Student: The target is a winged helix-turn-helix domain-containing protein from an unclassified Sphingomonas.

Target sequence: MGSSAPSIEDRFAHGEESVVRVGDLELDLHRYRVRRAGSSVPITAMQCRLLRYLMERPSTVVSRKRLLRDLWEDEALDEGTVTAGIVRLRRALGMVGGPDLIRNVRGQGYRFVADPDS

Starting minibinder: LEEFVEAIKKLTDDQLEELAKYAKERAEEKGVPSSSLEEAVEALKDFRELLLNYPDADDEDIEDGFKHVVKKMGLDEDDLEEVLAYIRSLLSQ

A model of the two together, with the target as the first chain:
Amino acid sequence: MGSSAPSIEDRFAHGEESVVRVGDLELDLHRYRVRRAGSSVPITAMQCRLLRYLMERPSTVVSRKRLLRDLWEDEALDEGTVTAGIVRLRRALGMVGGPDLIRNVRGQGYRFVADPDS
Amino acid sequence: LEEFVEAIKKLTDDQLEELAKYAKERAEEKGVPSSSLEEAVEALKDFRELLLNYPDADDEDIEDGFKHVVKKMGLDEDDLEEVLAYIRSLLSQ
Repeated sequence: MGSSAPSIEDRFAHGEESVVRVGDLELDLHRYRVRRAGSSVPITAMQCRLLRYLMERPSTVVSRKRLLRDLWEDEALDEGTVTAGIVRLRRALGMVGGPDLIRNVRGQGYRFVADPDS
Repeated sequence: LEEFVEAIKKLTDDQLEELAKYAKERAEEKGVPSSSLEEAVEALKDFRELLLNYPDADDEDIEDGFKHVVKKMGLDEDDLEEVLAYIRSLLSQ
């Protein structure tokens, strides 16, 4: 059970390190694009980092403080940076029909919803 | 805060641009650094979108978004009354 046992590589080997899939949403880490239901749109590098972070933790609520700390690395930034980032990411996802894939959990943060009906 | 929130929801894209220009001119008059005009406009549009399109936004989202927008415009909370007066003038047109 060394450091190489079912590790990060095994968990994300699906899609060969360049694509993350959850449900019908496909995130291309190499090209910075999201694809869904035959539509594809470019996203920024920050949007890609944010979406990947949430997609890797499906159905898990991630606080604004945790997102800020882990993704923006600048202690001078405030949590409103996260709020704006989520708005912009939801806008980009709406271009492929999926703004409801990210949900606010009141007072706690955000989560990625693989099944919009849940 | 509540008056600002309700006012922002009513502004058109063009009026948000006018607000951002007003704020940038005011910050320059005070010698206060501010974000680019485009960054301020985008921050205002993001905040309005939060208020109009995401009913799941909670008080923390709204408060944090307000502070973010104010920072991008180069203003502080002490400027709020003057900014609200300007917004009211935009809405009366």

Tutor: All structures and binding changes here are computed predictions, not observations.

Student: The first round edits G to L at binder position 65. Is the variant predicted to bind worse than the starting design?

Tutor: No, better. Glycine only grazes the target's G80, whereas leucine rests against target T83 and A84, probably filling empty space. Binder E42 also gains a salt bridge to target R88, though target T83 loses packing from binder L50 and a hydrogen bond from binder D61. This becomes the parent sequence.

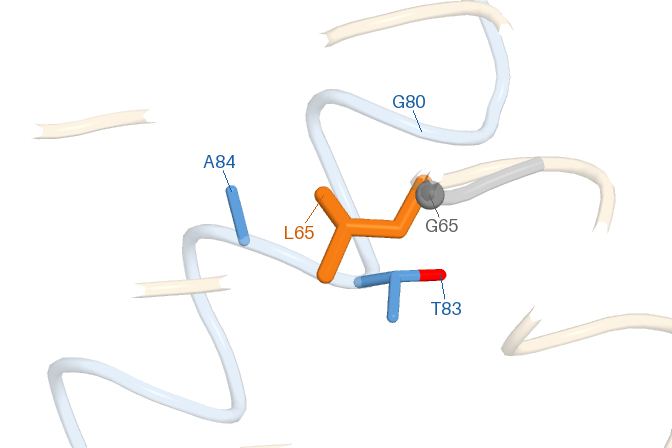
G to L at position 65, with the old residue gray, the new orange, and target G80, T83 and A84 blue. These views use one predicted model apiece and draw its polar contacts as dashes; the discussion ignores those that don't recur across predictions.

Student: How would you sort K to N at position 67: stronger binder, weaker binder, or no change?

Tutor: Essentially no predicted change. Both side chains merely brush target D78, so little seems at stake. The parent sequence stays.

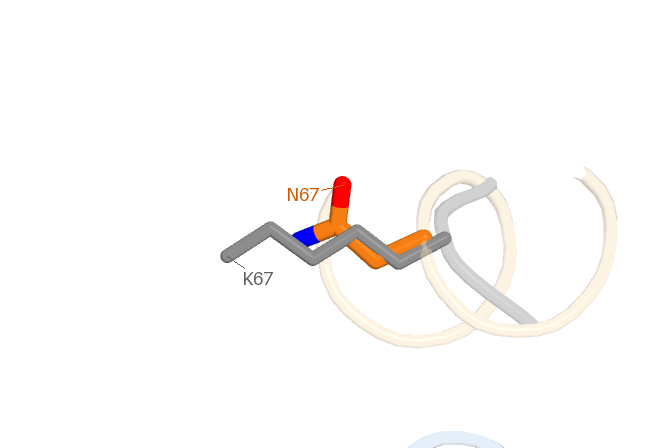
K to N at position 67, with no target residue near enough to draw.

Student: What is your verdict on E to S at position 60, D to E at 61 and D to S at 64 together: help, hindrance, or neither?

Tutor: A predicted help, and all are carried forward. The serines remove negative charges near target E79, plausibly easing repulsion. Binder S60 hydrogen-bonds to target R64 in place of a salt bridge, and binder S64 adds a hydrogen bond to target T83. Binder E61 switches its salt bridge from target R64 to R90, keeping hydrogen bonds to target N104 and Y110. Binder D56 and D58 lose their salt bridges. No single edit can take the credit.

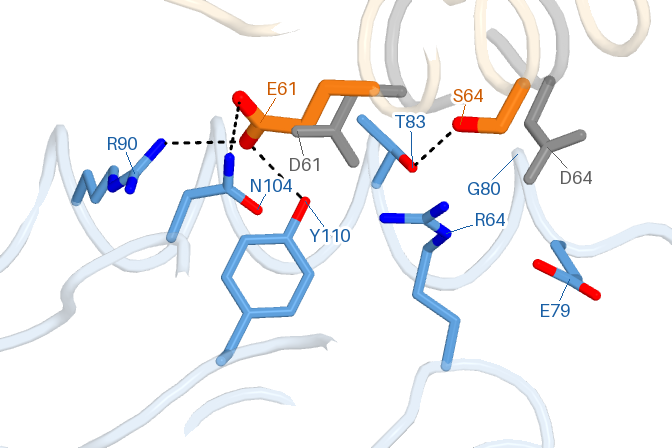
D to E at position 61 and D to S at 64, with target R64, E79, T83, R90, N104 and Y110.

Student: Is L to Y at position 65 expected to bind worse than the parent sequence?

Tutor: Yes, far worse. Tyrosine lies against target T83 and A84 just as leucine does, so the contacts don't explain it. Its rigid ring may be too bulky.

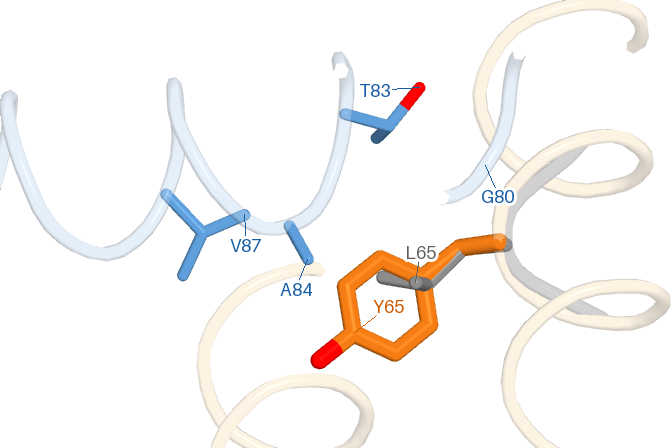
L to Y at position 65, beside target T83 and A84.

Student: Stronger, weaker or unchanged: E to D at position 49, L to E at 50 and L to V at 65?

Tutor: Much weaker in the prediction, with no reliable bound arrangement. The original residues cover target T83, A84 and V87 and pair with target R91. Shortening side chains and adding charge could spoil that fit, but the edits' effects can't be separated.

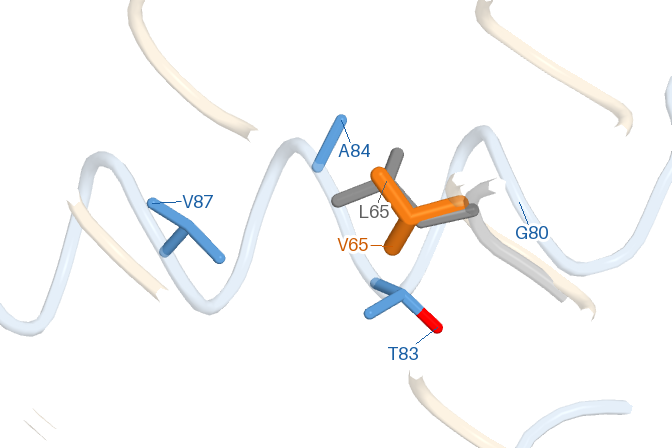
L to V at position 65, near target T83, A84 and V87.

Student: Does K to R at position 71 help, hinder, or do neither?

Tutor: Neither, really, as modelled. Lysine hardly reaches target D78, while arginine forms a salt bridge with it and a hydrogen bond to target A76's backbone. Perhaps competition from water makes these worth little. The parent sequence keeps lysine.

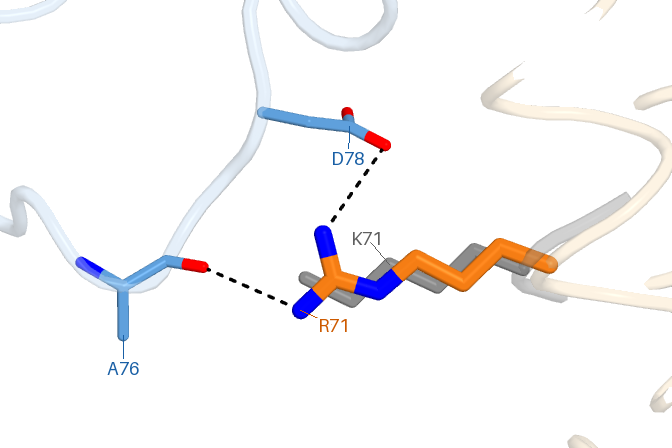
K to R at position 71, with target A76 and D78.

Student: Is binding worse with L to S at position 50, S to H at 64 and H to Q at 68?

Tutor: Yes, it is predicted to be far worse, and the binder's placement becomes uncertain. In the parent sequence, L50 meets target V87, S64 meets target E79 and T83, and H68 meets target D78, G80 and T81. Disturbing any of these could be responsible.

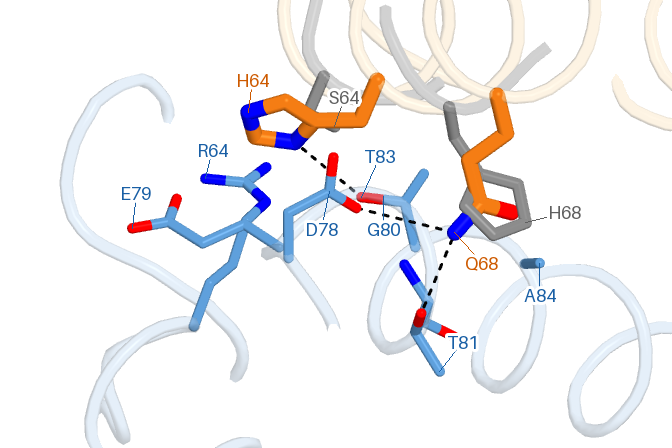
S to H at position 64 and H to Q at 68, with target D78, E79, G80, T81 and T83.

Student: Where does L to V at position 50 belong: stronger, weaker, or no change?

Tutor: Far weaker, by prediction. Valine still touches target V87, but binder D46 stops packing against target R88. Being hydrophobic apparently isn't enough; leucine's longer reach or greater preference for helices may matter.

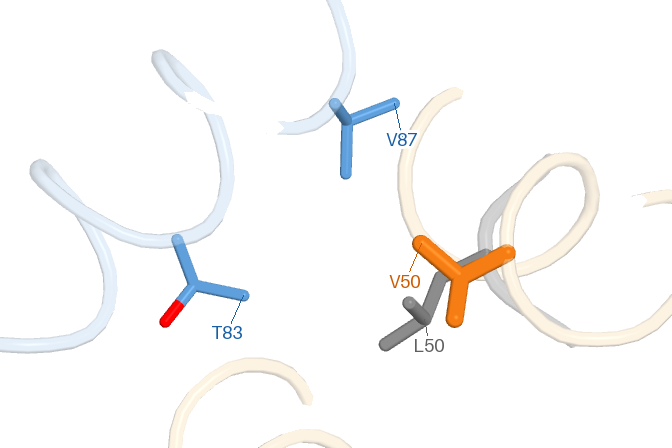
L to V at position 50, beside target T83 and V87.

Student: Could you give me your verdict on E to F at position 61?

Tutor: A large predicted hindrance. The ring lies against target T83, V87, N104 and Y110, but gives up glutamate's salt bridge to target R90 and hydrogen bonds to N104 and Y110. Binder D46 also loses its bridge to target R91. Extra packing seems a poor substitute for polar partners.

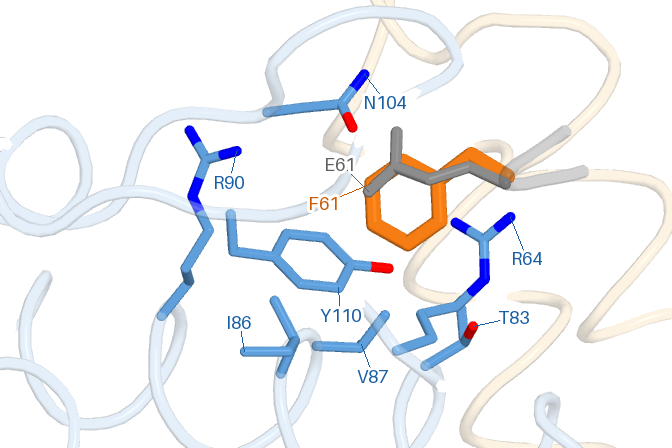
E to F at position 61, among target T83, V87, R90, N104 and Y110.

Student: Does L to E at position 65 make a worse binder than the parent sequence?

Tutor: Yes, computed binding is far worse, and no dependable complex emerges. Leucine's place against target T83 and A84 probably suits a charge badly, since glutamate would have to shed water there.

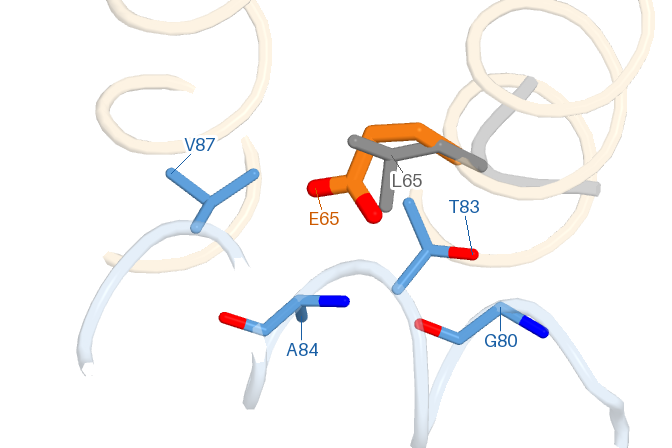
L to E at position 65, near target G80, T83 and A84.

Student: This round combines K to A at position 21, Y to F at 54 and L to A at 65. Stronger, weaker, or unchanged?

Tutor: Weaker, as predicted for the combination. Binder position 21 has no stable target contact either way. Phenylalanine keeps tyrosine's contact with target R90 and adds V87, while alanine at 65 loses target A84 and scarcely reaches T83. Binder E61's bridge to target R90 also goes. This round alone can't assign blame.

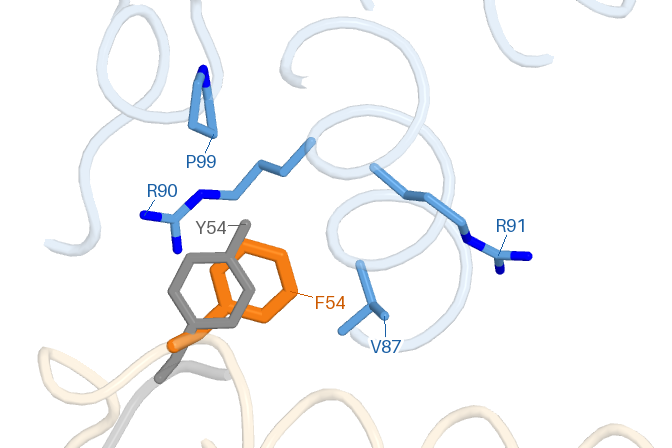
Y to F at position 54, with target V87, R90, R91 and P99.

Student: Is E to R at position 61 a help, a hindrance, or neither?

Tutor: A major hindrance in the model, leaving no trustworthy bound structure. Glutamate pairs with target R90, so reversing its charge likely turns attraction into repulsion and disrupts the hydrogen bonds to target N104 and Y110.

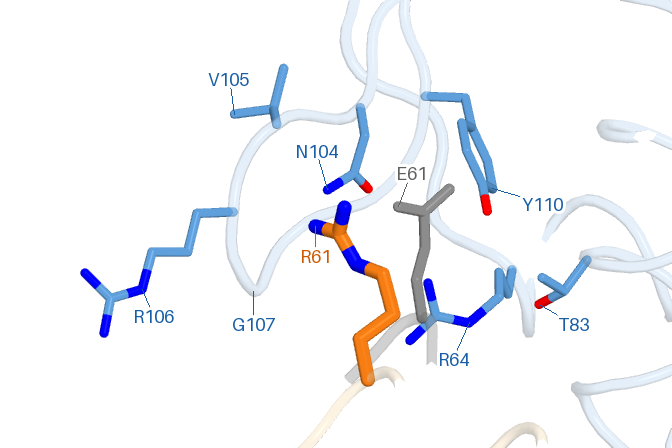
E to R at position 61, overlaid on the parent sequence's pose, with target R64, N104, R106 and Y110.

Student: Is the variant with L to K at position 50 worse at binding?

Tutor: Yes, it is expected to be much worse, and it can't be placed with confidence. Leucine covers the target's nonpolar V87, where a charged tip is presumably unwelcome, especially with target R88 nearby.

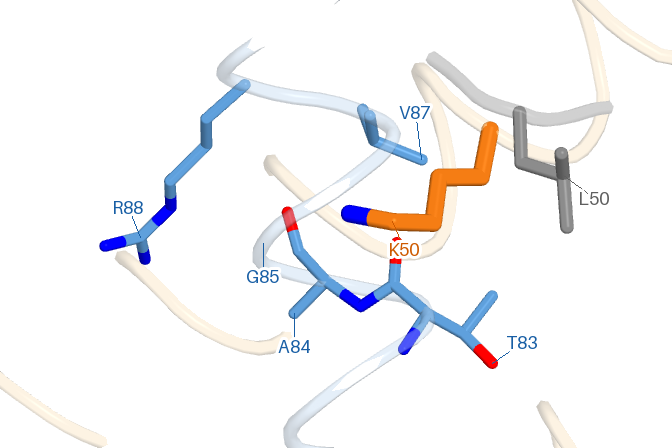
L to K at position 50, overlaid on the parent sequence's pose, with target V87 and R88.

Student: How would you sort L to A at position 65 on its own?

Tutor: As a far weaker predicted binder. Alanine only skims target G80 and T83, probably leaving a gap where leucine meets T83 and A84. The milder loss in the earlier combination suggests that the edits at 21 and 54, singly or jointly, partly compensate.

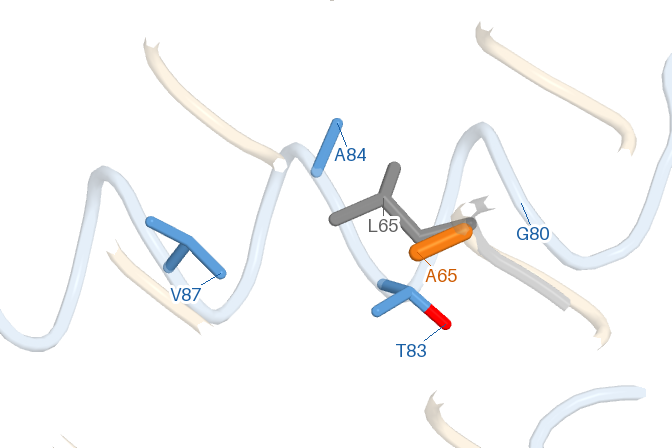
L to A at position 65, beside target G80, T83 and A84.

Student: And your verdict on E to M at position 42: help or hindrance?

Tutor: Neither; predicted binding is about the same. In the current parent sequence, this glutamate makes only glancing contact with target R88, and methionine does likewise. The edit isn't kept.

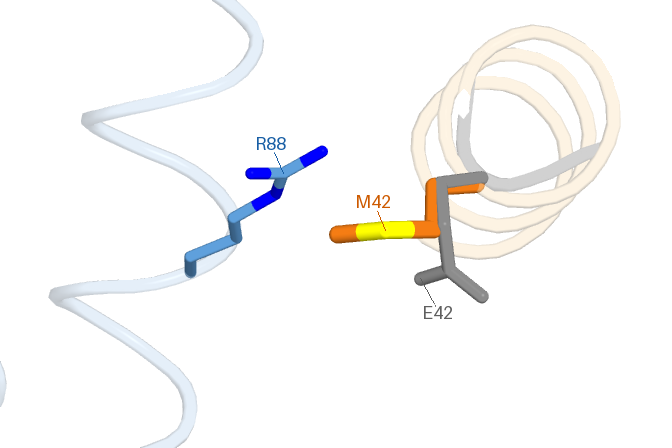
E to M at position 42, with target R88.

Student: Does E to K at position 49 bind worse than the parent sequence?

Tutor: Yes, modelled binding is worse. Lysine still lies against target V87, but the salt bridge to target R91 gives way to neighbouring positive charges, which likely repel. Binder D46 loses its bridge to R91 too.

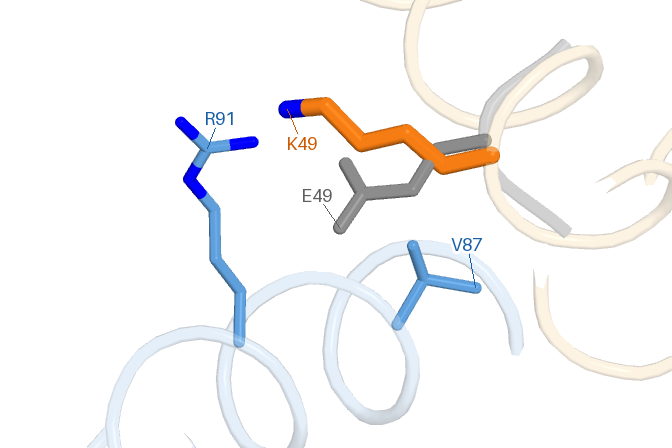
E to K at position 49, with target V87 and R91.

Student: Stronger, weaker, or no change for A to S at position 43?

Tutor: A stronger predicted binder, so the edit joins the parent sequence. Alanine has no lasting target contact, whereas serine hydrogen-bonds to target R88, and binder E39 gains a salt bridge to the same arginine. The small hydroxyl may help hold it in position.

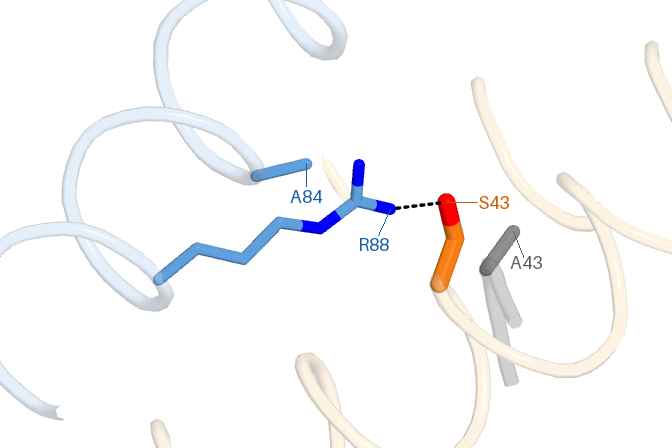
A to S at position 43, with target A84 and R88.

Student: Which design is best overall?

Tutor: The one just formed, which carries A to S at position 43, E to S at 60, D to E at 61, D to S at 64 and G to L at 65. It is predicted to bind far better than the start, with a confidently modelled interface.

Final sequence: LEEFVEAIKKLTDDQLEELAKYAKERAEEKGVPSSSLEEAVESLKDFRELLLNYPDADDSEIESLFKHVVKKMGLDEDDLEEVLAYIRSLLSQ

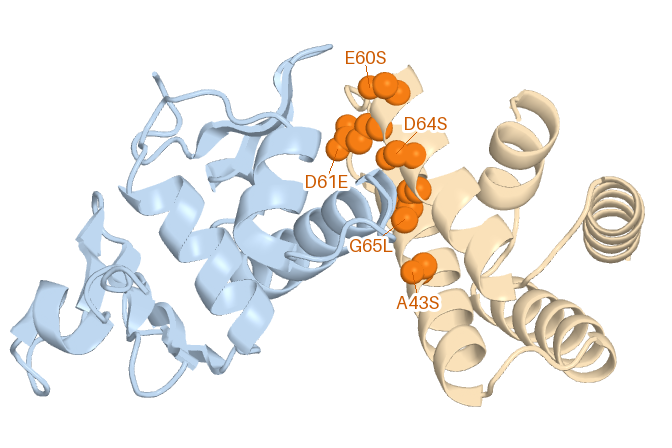
The whole final complex, with the target pale blue, the binder pale orange, and side chains that differ from the start as orange spheres.

Student: So what does this target want from a binder?

Tutor: The predictions favor leucines at binder positions 50 and 65, covering T83, A84 and V87 on the target's helix. They favor glutamate at binder position 61, linking target R90, N104 and Y110. Target R88 and R91 are best met by acidic binder residues such as D46 and E49, supported by serine at 43. Near target E79, small neutral residues at binder positions 60 and 64 look suitable, although that evidence comes from combined edits.

The predictions disfavor alanine, tyrosine or glutamate at binder position 65, valine or lysine at 50, phenylalanine or arginine at 61, and lysine at 49. The edits at 42, 67 and 71 matter little, even when they add a contact.